# Mutating a minibinder against ribosome-binding factor A

The target is bacterial ribosome-binding factor A: MSYRLEKFTSTLQQTLAEILTRDSLNPDFKLVSIMRVQLGRDLKKATVAISCPPGKEDHVLQQLNRSQGFIKRQLDRKMILRHMPELEFVKDSALELEQQISRLQKEGDNESTRS

The starting design is a 73-residue helical minibinder: SAEERFYREVEEIFRELMRIKGKSPGGYGYLYLLEPEELRREFEEAARNPSSPRIRELYRKFLEIYEEYEREQ

Co-folded model of the target and the binder:
């Protein structure tokens, strides 16, 4: 399972990076690096940790979350997917990522994943 | 493991499937989440569609790898 899950997450990560840097007209996305992708246990949610120049993280995260429709349409065009996972963009911070993973594992309500 | 070898051996088939479908070269990653039997059923259904002899040929190659995997189980 781990090998197969890593293959999916690495190809998802690569495809997301292509979408943000090559397919988007938003110049703020060209400064984004996707650092890792973590899938929830049920494969319905993907946490995407990003890095960008200091001081721009909150703005970029807001823009990414507002652009989810565009990102999902590009994913569907580029990949074979049986189910489109819900995308949650977060800062590449060990503490924030640990908090999001913990919430995904315990939650019954995705809206409560705000810190 | 036999399962890891199975997925390594079918990877080129996945890549060719992406080319046939006009997807990104790395767009096959989701197929790794499907169990070998699930992949066989999905491929078999796709191969029954007369729209692409290329997919039918890929299914034939997939079956050679799948049958070897099954004999090892």
């Amino acid at each position: 399972m781990s090998y197969r899950l890593e293959k999916f997450t690495s190809t998802l990560q690569q495809t997301l990076a292509e979408i943000l840097t090559r397919d988007s007209l938003n110049p703020d996305f060209k400064l984004v690096s996707i650092m890792r992708v973590q899938l929830g246990r049920d494969l319905k949610k993907a946490t995407v940790a990003i890095s960008c120049p200091p001081g721009k993280e909150d703005h970029v995260l807001q823009q990414l979350n507002r652009s989810q429709g565009f990102i999902k349409r590009q994913l569907d065009r580029k990949m074979i997917l049986r189910h489109m996972p819900e995308l949650e963009f977060v800062k590449d911070s060990a503490l924030e990522l640990e908090q999001q993973i913990s919430r995904l594992q315990k939650e019954g309500d995705n809206e409560s994943t705000r810190s | 493991s036999a399962e890891e070898r199975f997925y390594r051996e079918v990877e080129e088939i996945f890549r060719e499937l992406m080319r046939i479908k006009g997807k990104s070269p790395g767009g096959y990653g989701y197929l790794y989440l499907l169990e070998p039997e699930e992949l066989r059923r999905e491929f078999e259904e796709a191969a029954r569609n007369p729209s692409s002899p290329r997919i039918r040929e890929l299914y034939r190659k997939f079956l050679e790898i799948y049958e070897e995997y099954e004999r090892e189980q």

The site joins two parts of the target: an N-terminal helix bearing Tyr3, Arg4, Lys7 and Phe8, and a stretch from Asp76 to His83 whose loop presents Ile80 and Arg82. It mixes positive charges with hydrophobic patches.

All structures and outcomes here are computed, and none has been confirmed by experiment. Each round mutates the best design so far, and residues belong to the binder unless labelled as the target's.

## Round 1: Y7R, K23D, L34M

Tyr7 and the Leu34 backbone hydrogen-bond to target Arg4, while loop residue Lys23 bonds to the backbone of target Asp76. Do these mutations help, hurt or change nothing?

They hurt predicted binding badly, leaving no reliable pose. Arg7 may repel target Arg4, and Asp23 cannot donate lysine's hydrogen bond.

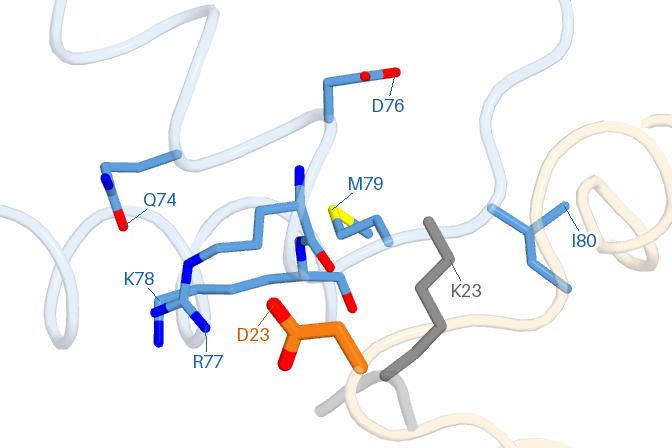
K23D laid onto the earlier pose near target Asp76 and Lys78, with the old side chain gray, the new one orange and target residues blue. In every panel, a dashed line is a polar contact in that particular model; only those that persist from model to model count as bonds in the text.

## Round 2: R8E, L33K

Arg8 grazes target Tyr3. Leu33, in helix 2, rests against target Leu5 and Phe8, and its backbone bonds to target Arg4. If built, would this variant outbind the starting design?

Probably not; it is predicted to fall far short, with no settled placement. Burying a charged lysine among hydrophobic side chains is a plausible cause.

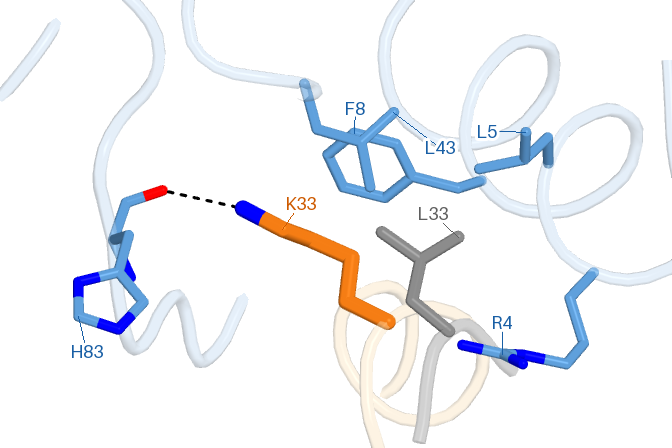
L33K beside target Arg4, Leu5 and Phe8.

## Round 3: G29A, L34F

Gly29, in helix 2, lightly contacts target Lys7, Phe8 and Thr11, and loop residue Leu34 offers its backbone to target Arg4. How would enlarging both change the interaction?

It would weaken sharply in the model, and the pose becomes uncertain. Either larger side chain might crowd the fit around helix 2.

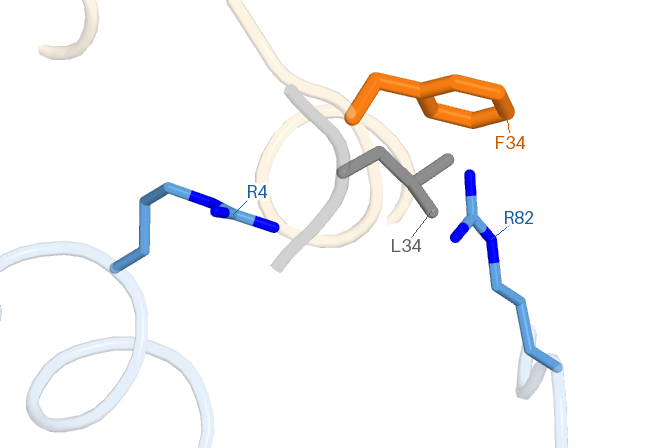
L34F with target Arg4 and Arg82.

## Round 4: Y7K, K23E, L34F

Tyr7 and Leu34 hold target Arg4, while Lys23 lies along target Lys78 and Met79. Is this combination helpful, harmful or neutral?

It is predicted to be very harmful, and no dependable contacts emerge. As in round 1, a positive charge at 7 and an acid at 23 may disturb both parts of the site.

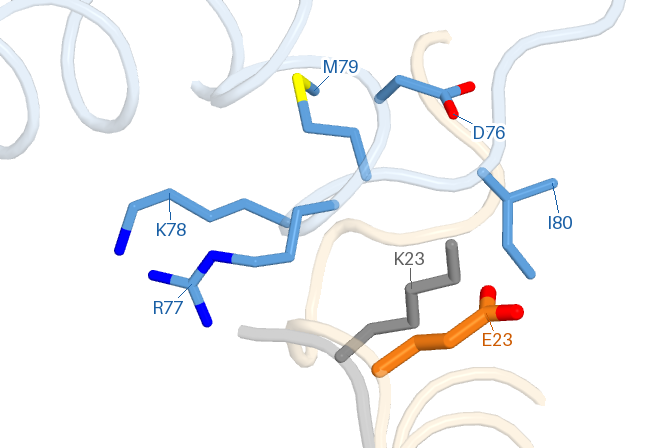
K23E laid onto the earlier pose near target Asp76, Lys78 and Met79.

## Round 5: S24A, L33S, E38K

Ser24 pairs backbone to backbone with target Lys78, Leu33 covers target Leu5 and Phe8, and Glu38 brushes target Arg82. Would this variant beat the best design so far?

Probably not; computed binding is far poorer, without a clear pose. Serine likely leaves the hydrophobic patch uncovered, and Lys38 may repel target Arg82.

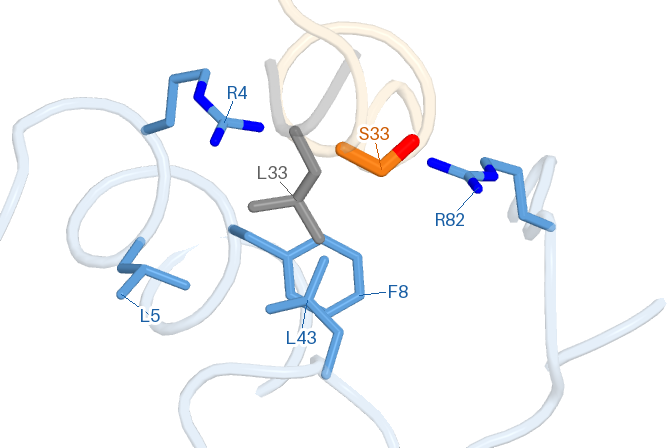
L33S near target Leu5 and Phe8.

## Round 6: L34D, E35V

Both loop residues engage target Arg4, Leu34 through its backbone and Glu35 through a salt bridge. What would mutating them do to the interaction?

It is expected to weaken greatly, and the binder cannot be placed with confidence. Valine cannot form the salt bridge, and an acid one position earlier apparently does not compensate.

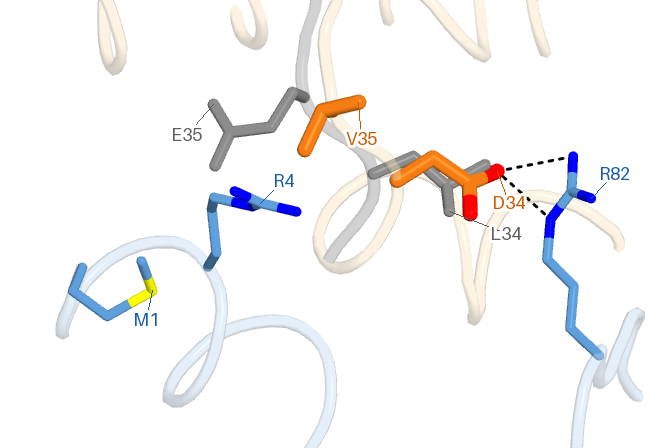
L34D and E35V with target Met1, Arg4 and Arg82.

## Round 7: Y7L, L33F

Tyr7, in helix 1, leans on and bonds to target Arg4, while Leu33 meets target Leu5 and Phe8. Do these hydrophobic replacements help, hurt or make no difference?

They hurt severely in the prediction, which yields no trustworthy complex. Leu7 lacks the hydrogen-bonding hydroxyl, and Phe33 may be too bulky.

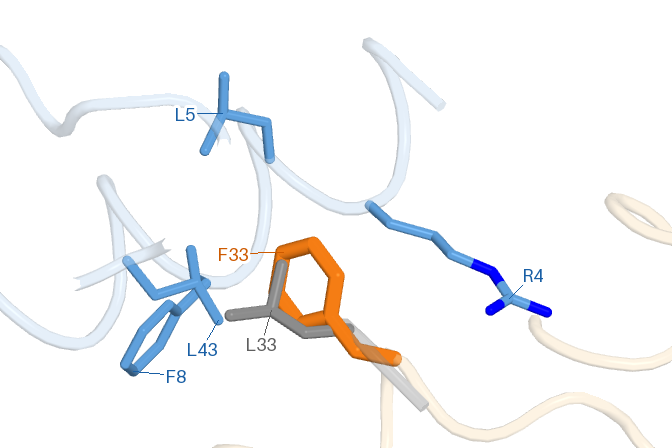
L33F beside target Leu5 and Phe8.

## Round 8: L31I, E38D

Leu31, in helix 2, sits against target Ile80, and Glu38, in helix 3, just reaches target Arg82. If made, would this variant bind better than the start?

Probably not; it is predicted to do much worse, with its pose unresolved. The contacts do not explain so large a loss, though isoleucine's branching near the backbone could strain helix 2.

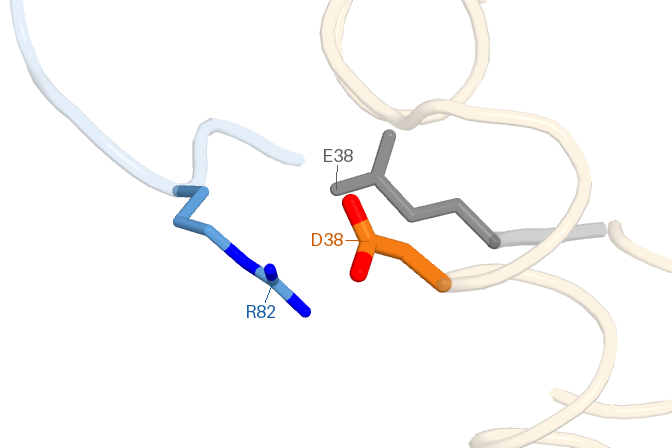
E38D with target Arg82.

## Round 9: L17F, L31F, L34A

Leu17 and Leu31 both touch target Ile80, and the Leu34 backbone bonds to target Arg4. How would these mutations affect binding?

Modelled binding drops steeply, and no convincing arrangement remains. Two rings may overfill the space around target Ile80, while alanine may support the loop less well.

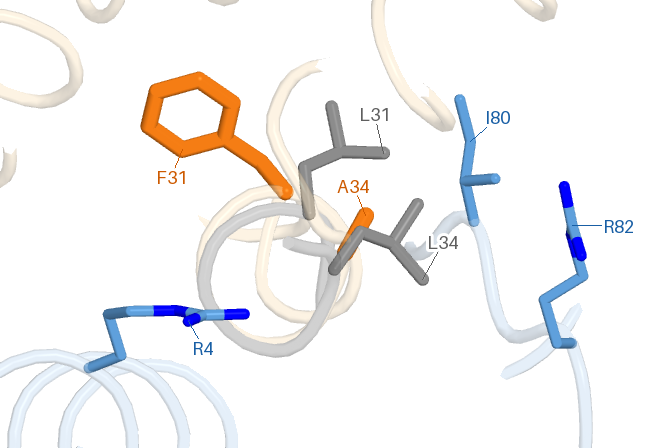
L34A and L31F with target Arg4, Ile80 and Arg82.

## Round 10: S24N, G26W, L33I

Ser24 bonds to target Lys78, Gly26 skims target Thr11 and Met79, and Leu33 contacts target Leu5 and Phe8. Is the trio a gain, a loss or neutral?

It is a large predicted loss, leaving the contacts unknown. Tryptophan may not fit a loop shaped by glycine, though the other mutations could contribute. The start remains the best design so far.

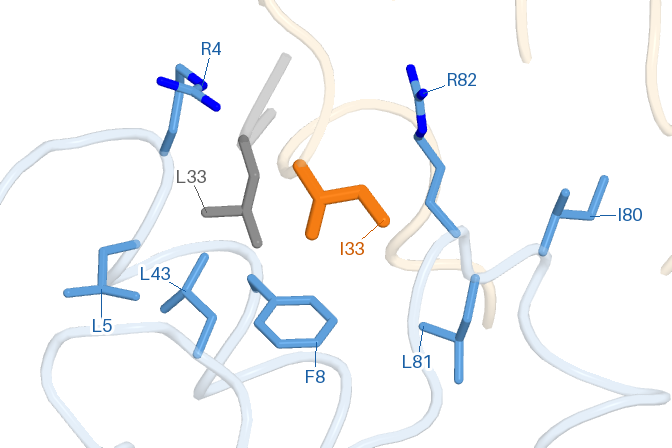
L33I among target Arg4, Leu5 and Phe8.

## Round 11: M18A, K21L

Met18 and Lys21, both in helix 1, press against target Ile80. Assuming this variant were built, would it beat the starting design?

Most likely, yes: predicted binding improves, and both mutations carry forward. Leu21 keeps the contact with target Ile80 while Ala18 hardly reaches it. Lys23 now touches that isoleucine too, and Ser24 adds a hydrogen bond to the backbone of target Lys78.

Leucine probably suits this hydrophobic spot better than lysine, and alanine may let the neighbouring loop settle, but their effects cannot be separated. The gain comes despite Leu33 losing target Leu5 and Arg15 approaching the like-charged target Lys7.

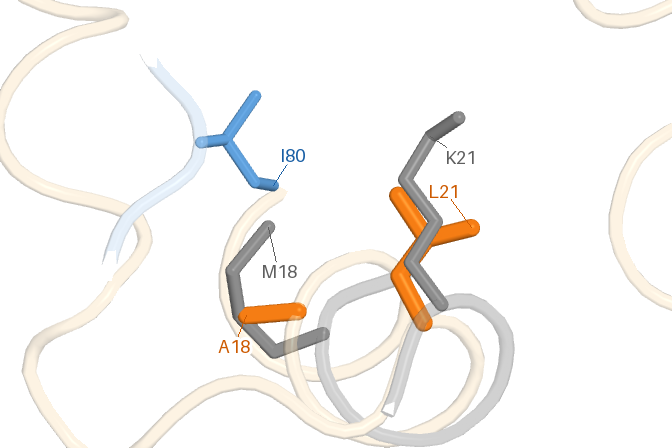
K21L and M18A around target Ile80.

## Round 12: K23D, G27W, L33D

Lys23 bonds to target Asp76, Gly27 pairs with the backbone of target Ile80, and Leu33 now contacts target Phe8 and Leu39. How would the interaction respond to these mutations?

It is predicted to weaken drastically, with no credible pose. Tryptophan could block the close backbone pairing, and Asp33 would put charge against a hydrophobic surface.

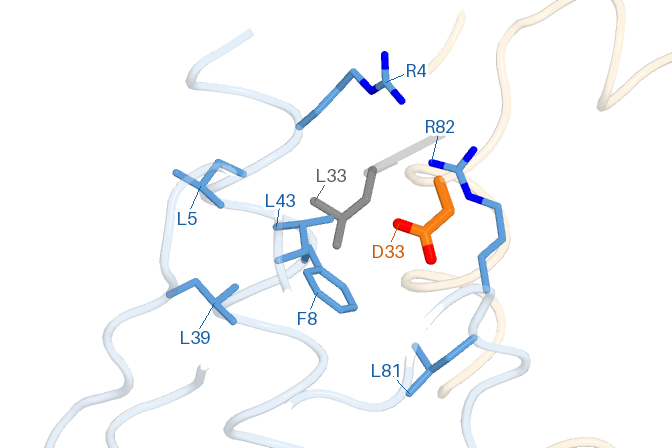
L33D near target Phe8 and Leu39.

## Round 13: Y7N, Y32W, E38D

Tyr7 and Tyr32 touch target Tyr3 and hydrogen-bond to target Arg4, the latter through its backbone. Glu38 now forms a salt bridge with target Arg82. Do these mutations help, hurt or leave binding alone?

They hurt predicted binding greatly. Asn7 keeps only target Tyr3, and Trp32 still lies against target Tyr3, Arg4 and Lys7. However, positions 7, 32 and 33 lose their hydrogen bonds to target Arg4, and Asp38 loses the salt bridge. Packing alone seems unable to replace those polar links.

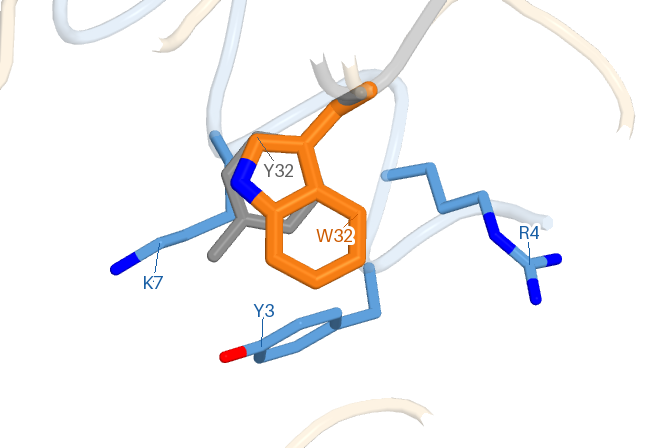
Y32W beside target Tyr3, Arg4 and Lys7.

## Round 14: E3Y, L33F

Glu3, in helix 1, forms a salt bridge with target Arg4, and Leu33 nestles against target Phe8 and Leu39. Would this variant outbind the round 11 design?

Probably not; the prediction puts it far behind, with no firm placement. Tyrosine removes a favourable charge, and phenylalanine may again crowd position 33.

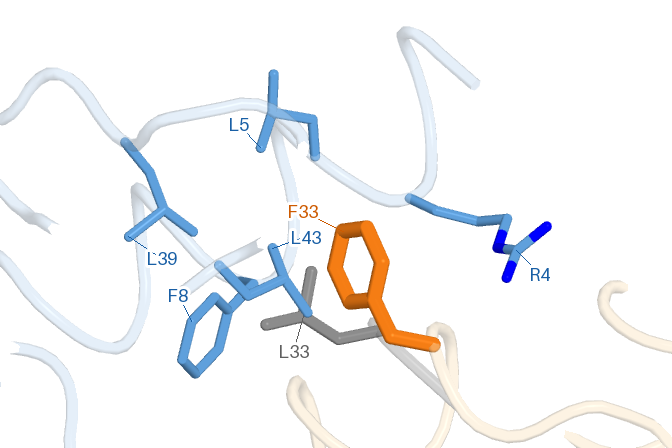
L33F with target Phe8 and Leu39.

## Round 15: E3D, L31S, E35D

Glu3 and Glu35 form salt bridges with target Arg4, and Leu31 contacts target Ile80. How would shortening all three change the interaction?

It would weaken substantially in the model. Asp3 and Ser31 make no lasting target contact, and Asp35 only grazes target Arg4. Tyr32 gains target Phe8, but Glu38 loses its bridge to target Arg82. Aspartate keeps the charge yet seems to lack the reach.

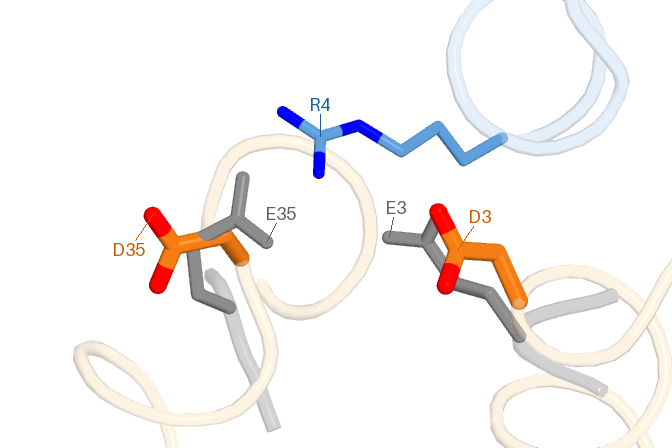
E35D and E3D around target Arg4.

## Round 16: E4I, R8E, L17I

In helix 1, Glu4 and Arg8 rest on target Tyr3, and Leu17 on target Ile80. Are these mutations helpful, harmful or neutral?

They help predicted binding, and all three carry forward. Ile4 lies against target Tyr3, while Glu8 and Ile17 only brush their old partners. Glu3 adds packing against target Arg4, and Arg15 no longer sits close to target Lys7. Tyr30 loses a hydrogen bond to target His83, and Tyr32 its contact with target Tyr3.

Isoleucine may suit the aromatic ring better, and Glu8 may complement the positively charged target helix, though neither is tested alone. That R8E is tolerated here points toward L33K as the trouble in round 2.

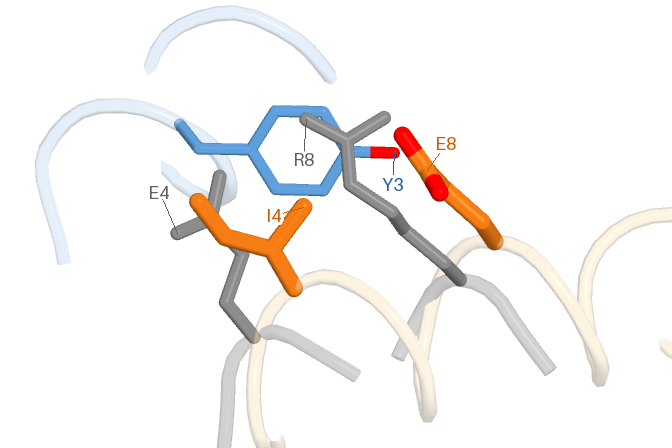
E4I and R8E beside target Tyr3.

## Round 17: E3D, S24Y, L33F

Glu3 pairs with target Arg4, Ser24 bonds to the backbone of target Lys78, and Leu33 touches target Phe8. If built, would this variant beat the round 16 design?

Probably not; its computed binding is far worse and its pose unreliable. Asp3 may be too short, Tyr24 may disrupt serine's close hydrogen bonding, and Phe33 may be oversized.

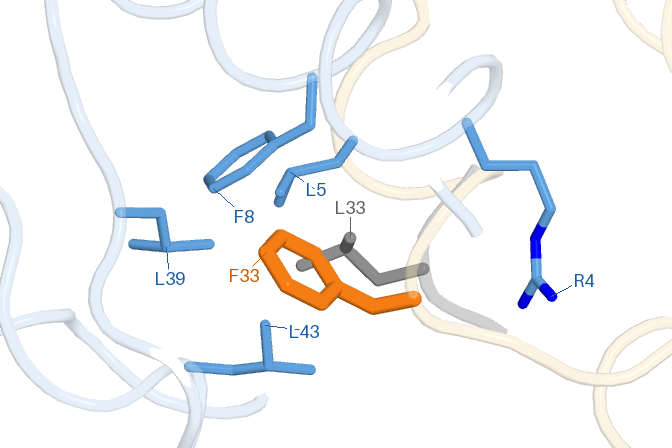
L33F laid onto the earlier pose near target Arg4 and Phe8.

## What does this target want from a binder?

The best design overall comes from round 16 and carries E4I, R8E, L17I, M18A and K21L: SAEIRFYEEVEEIFREIARILGKSPGGYGYLYLLEPEELRREFEEAARNPSSPRIRELYRKFLEIYEEYEREQ

It has a confidently modelled interface and is predicted to bind far better than the start.

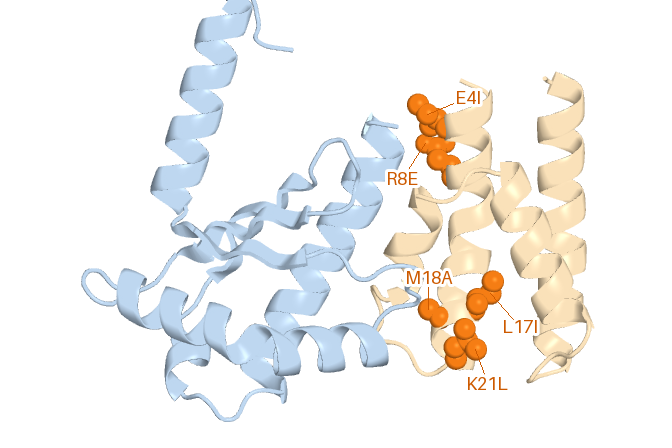
The final complex, with the target pale blue, the binder pale orange and the mutated side chains as orange spheres.

The predictions favor surrounding target Arg4 with long acids at Glu3 and Glu35, a hydrogen-bonding ring at Tyr7, and the backbone of residues 32 to 34. Glu11 and Glu42 add salt bridges to target Lys7 and Arg82, respectively.

They also favor well-fitted hydrophobic contacts: Ile4 on target Tyr3, Leu21 and Leu31 on target Ile80, and Tyr30 and Leu33 on target Phe8. Lys23, a small Ser24 and Gly27 secure the target's backbone at Asp76, Lys78 and Ile80.

Because mutations always come in groups, the cautions are inferences. The predictions argue against shortening the acids, putting an acid at 23, adding bulk to the glycines, or replacing Tyr7, Leu31, Leu33 or Leu34. Both gains come from adjusting helix 1 while leaving the residues that hold target Arg4 intact.